Engineer: The target is a YlbF family regulator, with this sequence: MSKISEKAQELGQLLINSEEYLKMEKAEESLENDEKAVEMLNNFEEKQQEFANDRSNQELRTELQSLQKEMLKNDKINNYFQTQQQFGKLMDTINHEISHILNPDQGCCSSDEGCCS

The starting minibinder is: RNRILRYLISMLLFQAQTSDDEEERRSIIKQLQRAIERVKSKDGKARMKKLVPFLFFALESGDKEEIDFWVKIFEEVVEE

This is the structural model for those sequences.
């Protein structure tokens, strides 16, 4: 077992115990136990499949957009999405730090636009 | 298999299909990639990751038939 593998396992333990990960797990559990919220998500998925088979249907498009806005007003659904994004940003930070060491020419910003001055 | 994560992925697919702004679509695709990384099925995760570039190119092209094709394939993987 290499030192690299050992450090990767240590990082994994830090991630599982992180505030971001624990909030995401709690938000997921809270959402799964809310039958009304889950029903809204299931209904959206069913309608989205209908739209995928009839993409020119403007009534379906408008209905899906309205349903999506309503779902995001649900505290459990909104909180779950937010915790997913927060954990994703943590992972992006980790990947950026590793990539910066491997490719130090990139600087502190994304490489596609050169946004660092 | 986590059905809540599947719902998140489905919602992001719809947002990507209906977004008219290139920058917004890029943000949505990034969010989709983050959600895919949370998929517990190794096979499902690998299949979805392989499909993302084709879906992105279809969306950028604006070709309705190509978009419908790749979205349908992606959704079949999501439902498995």

Analyst: All structures and binding outcomes here come from computed models of the complex, not from measurements.

Engineer: In the binder's first helix, Y7 touches target L41 and E45 and hydrogen-bonds to N42, while M11 meets target F44, Q68, M71, L72 and F81. Do Y7F and M11Y reduce affinity?

Analyst: No, predicted affinity rises sharply, and both are kept. F7 contacts target L41, F44, M71 and F81, and Y11 retains F44, Q68 and F81. Losing the hydroxyl may let F7 settle among hydrophobic side chains, though either mutation could drive the gain.

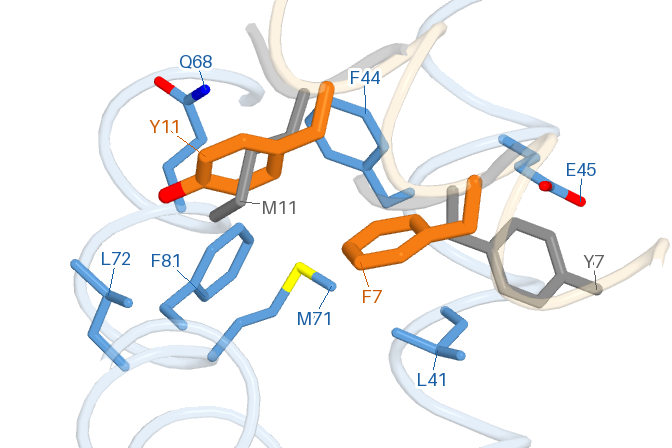
Y7F and M11Y near target L41, F44, M71 and F81, with old side chains gray, new ones orange and target residues blue. Dashes in these pictures mark polar contacts in a single prediction; the text counts only contacts that most of the models share.

Engineer: Binder Y11 rests against those three residues, and D68, in helix 4, against target R55. If I introduce Y11V and D68W, does binding go down?

Analyst: Yes, it is predicted to drop. V11 loses target Q68, while W68 touches F51 and R55. Valine may be too short, or removing an acid beside R55 may hurt.

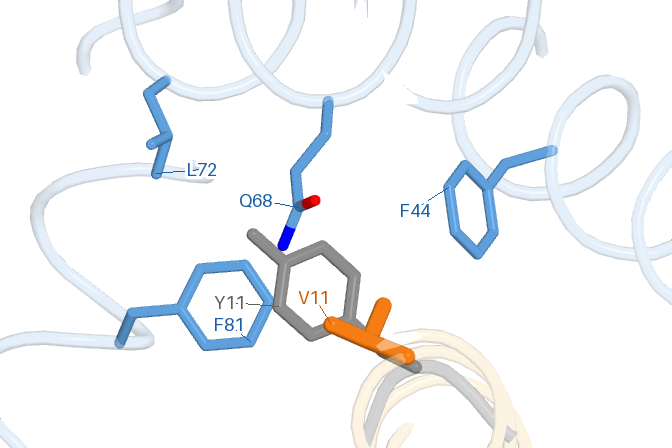
Y11V beside target F44, Q68 and F81.

Engineer: Binder Q15 and K30 only graze target Q68 and D92, respectively. For the Q15M, K30S mutant, which way does binding move?

Analyst: Downward in the model. Neither new residue holds a steady contact. Losing lysine's attraction to target D92 might matter, but the contacts explain little.

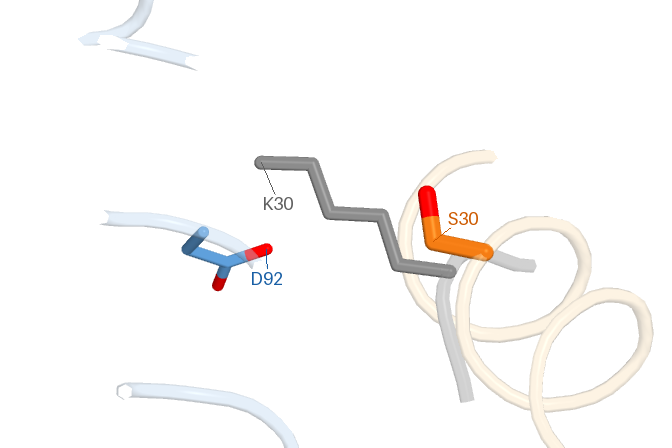
K30S near target D92.

Engineer: Binder I4 sits against target L31, E32 and Y80, and Y11 against F44, Q68 and F81. Does I4F with Y11G improve or worsen binding?

Analyst: It greatly worsens predicted binding, and the binder cannot be placed reliably. Glycine removes a ring and may loosen the helix, while phenylalanine could crowd its site.

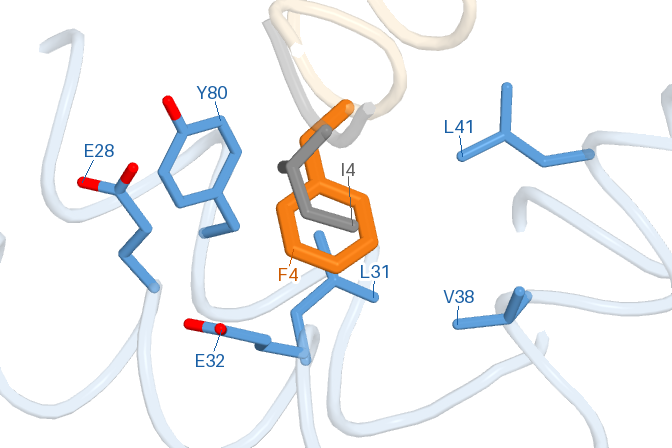
I4F among target L31, E32 and Y80.

Engineer: Back to binder Y11, by target F44 and F81, and binder D68, by target R55. Should I expect Y11H with D68E to leave binding intact?

Analyst: Expect a large change for the worse. No dependable arrangement emerges. Since D68E keeps its charge, the smaller, more polar histidine is my suspect, but it isn't tested alone.

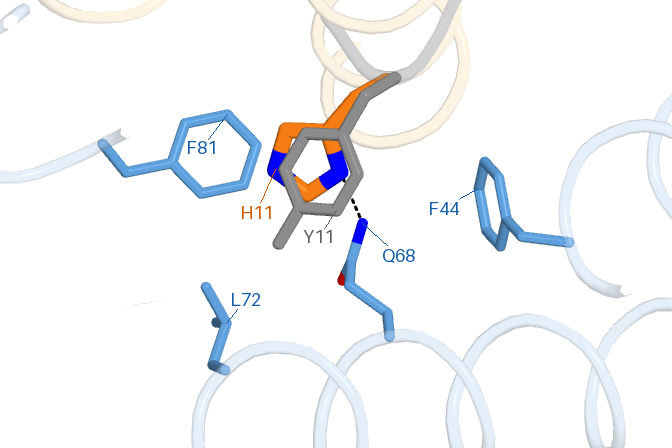
Y11H beside target F44, Q68 and F81.

Engineer: Binder F7 contacts target L41, F44, M71 and F81, and L8 contacts target Y80, F81 and Q84. Do F7Q and L8Y reduce affinity?

Analyst: Yes, computed affinity falls. Y8 keeps leucine's partners, but Q7 retains only target L41 and adds a hydrogen bond to N42. The lost hydrophobic packing probably matters most.

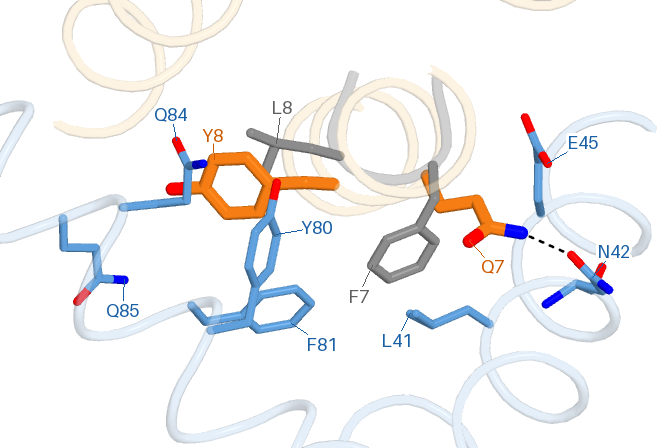
F7Q and L8Y near target L41, N42, Y80, F81 and Q84.

Engineer: If I introduce only F7L in the binder, at that same hydrophobic patch, does binding go down?

Analyst: Yes, predicted binding drops steeply, with no trustworthy placement to inspect. Hydrophobicity alone seems insufficient; the patch probably needs the ring's reach and flat face.

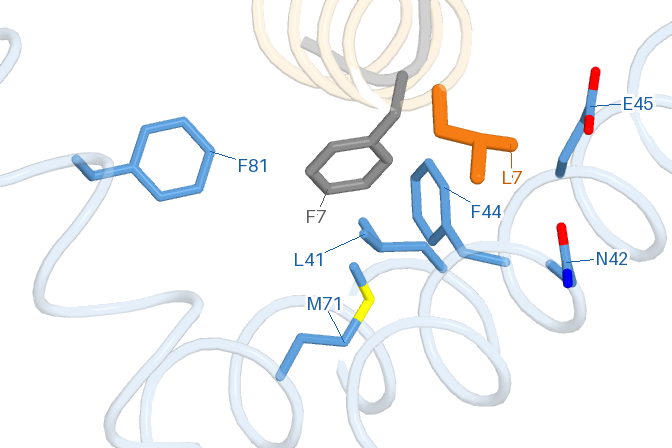
F7L among target L41, F44, M71 and F81.

Engineer: Binder E75, in helix 4, hydrogen-bonds to target Q48 and forms a salt bridge with R55. In which direction does E75N move binding?

Analyst: Strongly upward in the prediction, making this the best design so far. N75 keeps the Q48 bond without the salt bridge, while binder S10 bonds to target Q48 and the F7 backbone to target E45. The binder may seat differently, though these contacts don't fully explain so large a gain.

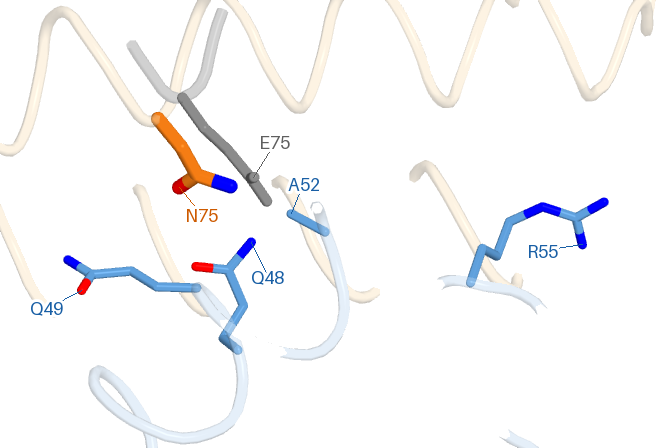
E75N near target Q48, Q49, A52 and R55.

Engineer: In helix 2, binder R38 touches target M24, hydrogen-bonds to Y21 and pairs with E28. Does R38Q improve or worsen binding?

Analyst: It worsens modelled binding considerably. Q38 keeps target M24 and bonds to Q84, but loses Y21 and E28. A neutral amide apparently cannot replace the charge pair.

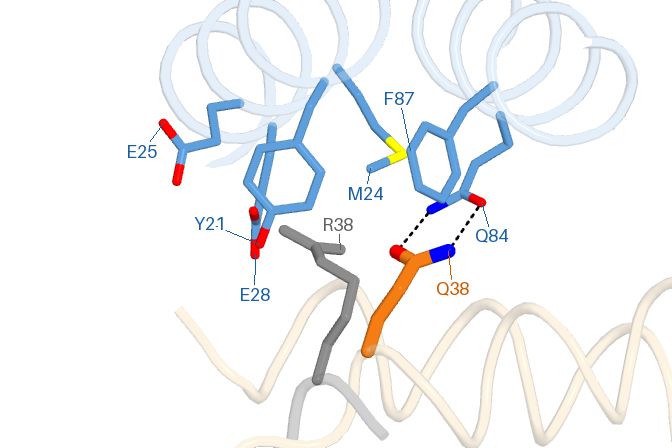
R38Q near target Y21, M24, E28 and Q84.

Engineer: Binder I4 now touches target E28, L31, E32 and Y80, and L8 only target Q84. Will I4L with L8Q leave binding intact or change it?

Analyst: It changes predicted binding, much for the worse. L4 keeps the same partners, and Q8 adds a hydrogen bond to target Y80. The contacts offer no clear cause; altered shape or lost hydrophobicity could contribute.

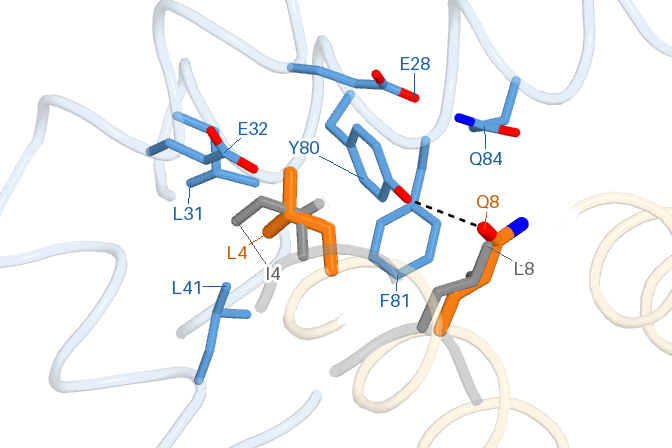
I4L and L8Q near target L31, E32, Y80 and Q84.

Engineer: Binder L8 leans on target Q84, and T18, further along helix 1, on target R61. Do L8Y and T18E reduce affinity?

Analyst: No, they raise predicted affinity, and both join the best design so far. Y8 spans target Y80, F81 and Q84, while E18 forms a salt bridge with R61 and a hydrogen bond to Q65. Aromatic packing and charge pairing may both help, but their shares are unknown.

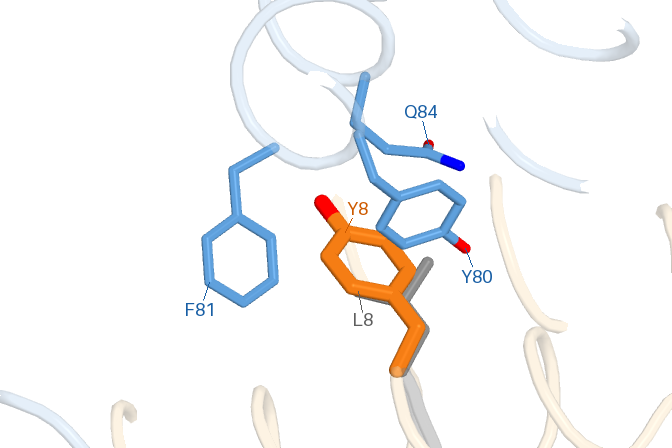
L8Y beside target Y80, F81 and Q84.

Engineer: Binder Q17 hydrogen-bonds to target R55, and K72 brushes target A52 and N53. If I introduce Q17L and K72R, does binding go down?

Analyst: Yes, it drops in the model. R72 bonds to target N53, but L17 only skims Q48 and R55. Leucine's side chain cannot hydrogen-bond, which may explain the loss.

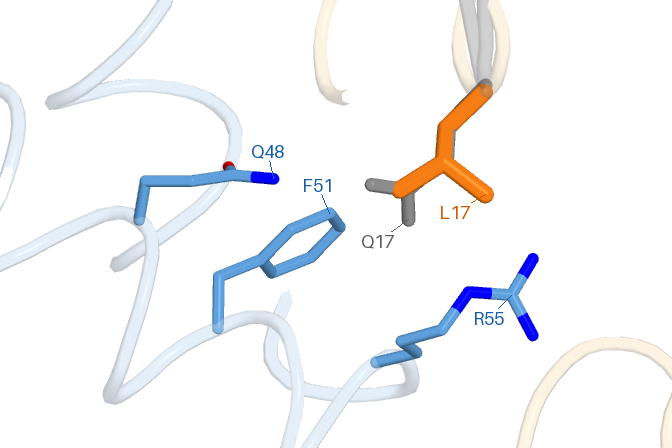
Q17L near target Q48, F51 and R55.

Engineer: Binder R3 touches target V38, while R38 meets target M24 and E28. For the R3M, R38Q mutant, which way does binding go?

Analyst: Sharply downward, as predicted here. M3 keeps target V38, but Q38 again lacks the E28 salt bridge, and binder F7 loses target F44, M71 and F81. Given its earlier result, R38Q probably accounts for much of this.

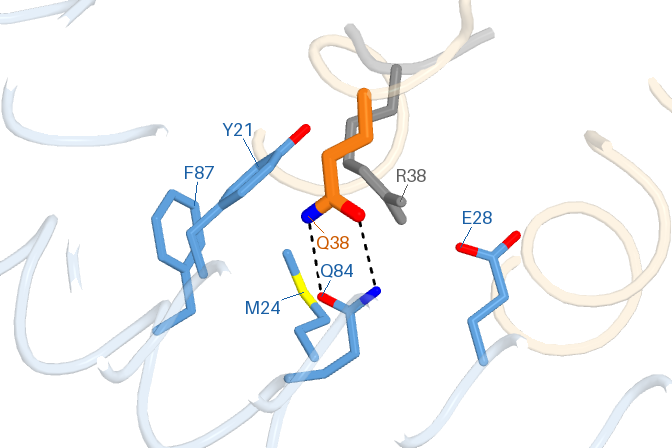
R38Q beside target M24, E28 and Q84.

Engineer: Binder Q17 has its bond to target R55, while binder E76 has no stable partner. Does Q17L with E76R improve or worsen binding?

Analyst: It worsens predicted binding. L17 again loses the bond, and R76 finds no lasting contact. Two losses sharing Q17L point toward glutamine mattering, though neither isolates it.

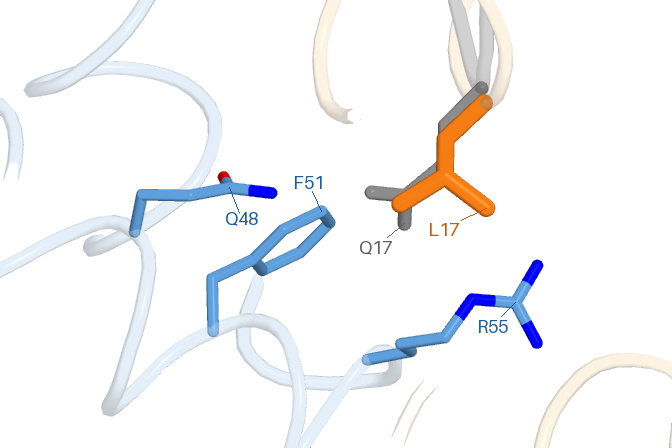
Q17L with target Q48, F51 and R55.

Engineer: Binder F7 occupies its hydrophobic patch, and R34, in helix 2, lies against target G88 and M91 and pairs with D92. Should F7G with R34A leave binding intact?

Analyst: No, expect it to become far weaker. G7 scarcely reaches target L41 and E45, and A34 keeps only M91. Losing the ring and the salt bridge probably both cost.

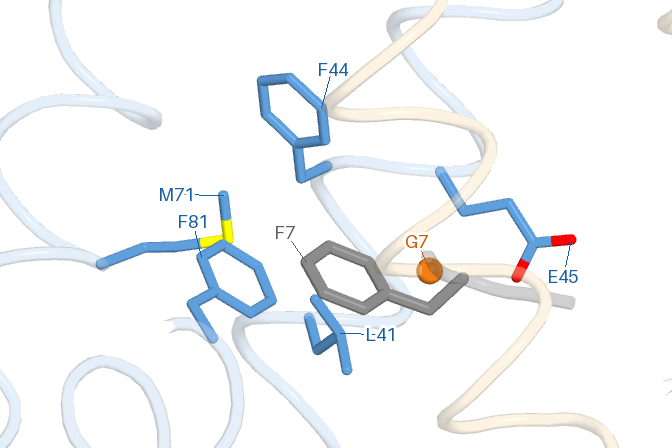
F7G among target L41, F44, M71 and F81.

Engineer: Binder R34 pairs with target D92, and E79 touches target Q49. Do R34V and E79N reduce affinity?

Analyst: Yes, computed affinity falls a long way. V34 contacts target F87 and M91 but not D92, and N79 hardly meets Q49. The missing salt bridge is a plausible cause, though this mutant cannot separate the two mutations.

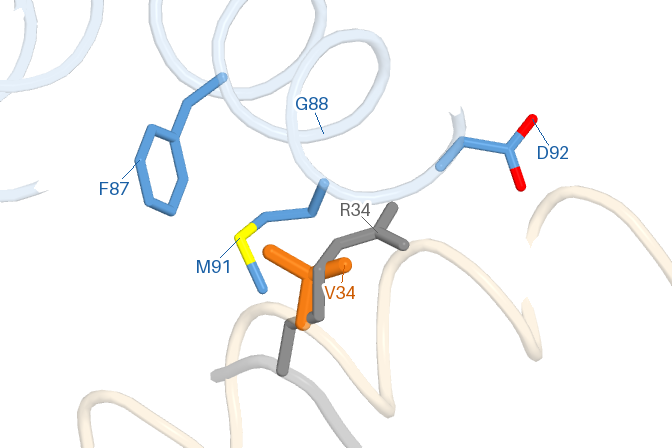
R34V near target F87, G88, M91 and D92.

Engineer: If I introduce R3M alone, where the binder's arginine touches target V38, does binding go down?

Analyst: Yes, it is expected to drop. M3 still touches V38, so the local contact doesn't explain it. Further away, binder Q17 and I67 lose target R55.

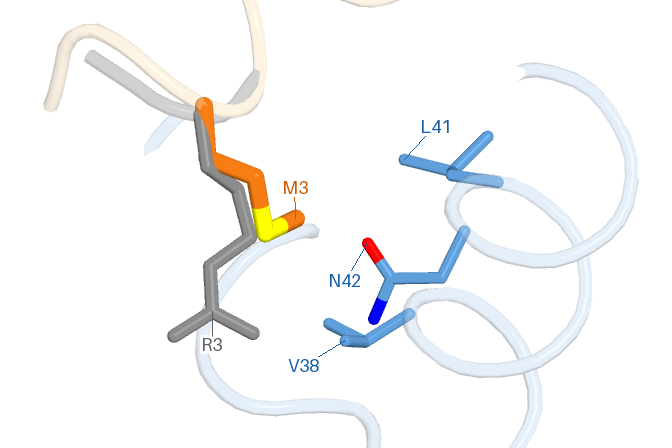
R3M near target V38, L41 and N42.

Engineer: With binder R34 paired to target D92, and K72 grazing target A52 and N53, which direction does binding take for R34V with K72R?

Analyst: Steeply downward in the model. V34 contacts target F87, G88 and M91, and R72 merely brushes A52. Again, the lost charge pair seems the likelier cause.

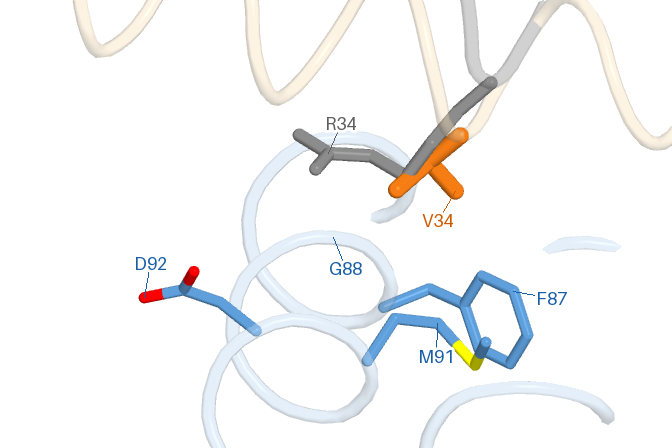
R34V beside target F87, G88, M91 and D92.

Engineer: And does the binder's R34V by itself, at that site on target G88, M91 and D92, improve or worsen binding?

Analyst: It greatly worsens predicted binding, so this mutation suffices for a large loss. V34 touches target F87 and M91, but hydrophobic contact apparently cannot make up for the D92 salt bridge.

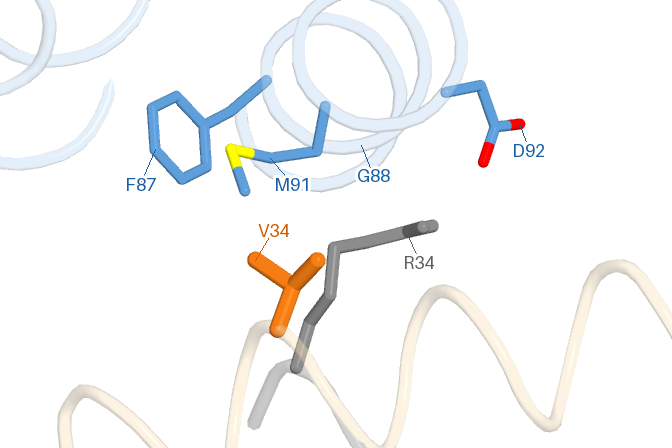
R34V with target F87, G88, M91 and D92.

Engineer: Which design is best overall?

Analyst: The one carrying Y7F, L8Y, M11Y, T18E and E75N. Its interface is confidently modelled, and it is predicted to bind far better than the start: RNRILRFYISYLLFQAQESDDEEERRSIIKQLQRAIERVKSKDGKARMKKLVPFLFFALESGDKEEIDFWVKIFNEVVEE

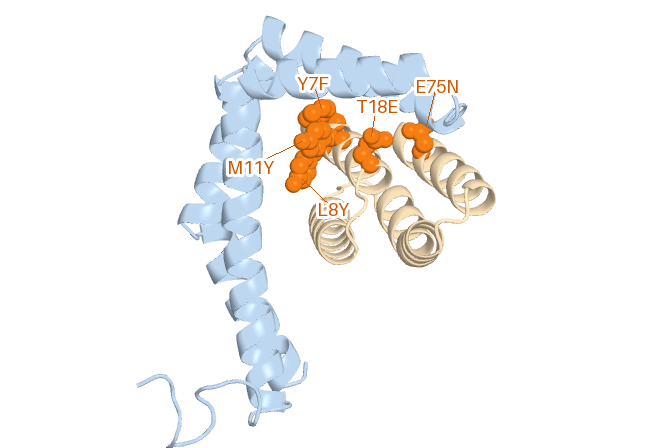
The final complex, with the target pale blue, the binder pale orange and side chains that differ from the start as orange spheres.

Engineer: What does this target want from a binder?

Analyst: The predictions favor an aromatic face on binder helix 1: F7 against target L41, F44, M71 and F81, Y11 beside it, and Y8 against target Y80, F81 and Q84. Binder I4 and F14 extend that face, though F14 is untested.

Around it, they favor complementary charges: binder R34 with target D92, R38 with target E28 and, less certainly, E18 with target R61 and D68 with target R55. Neutral amides are preferred at binder position 75 and probably 17.

They argue against shrinking the binder's F7, removing the charge at 34 or 38, or swapping R3 for methionine. Smaller residues at 11 and leucine at 17 also look unfavorable, though that evidence comes only from paired mutations.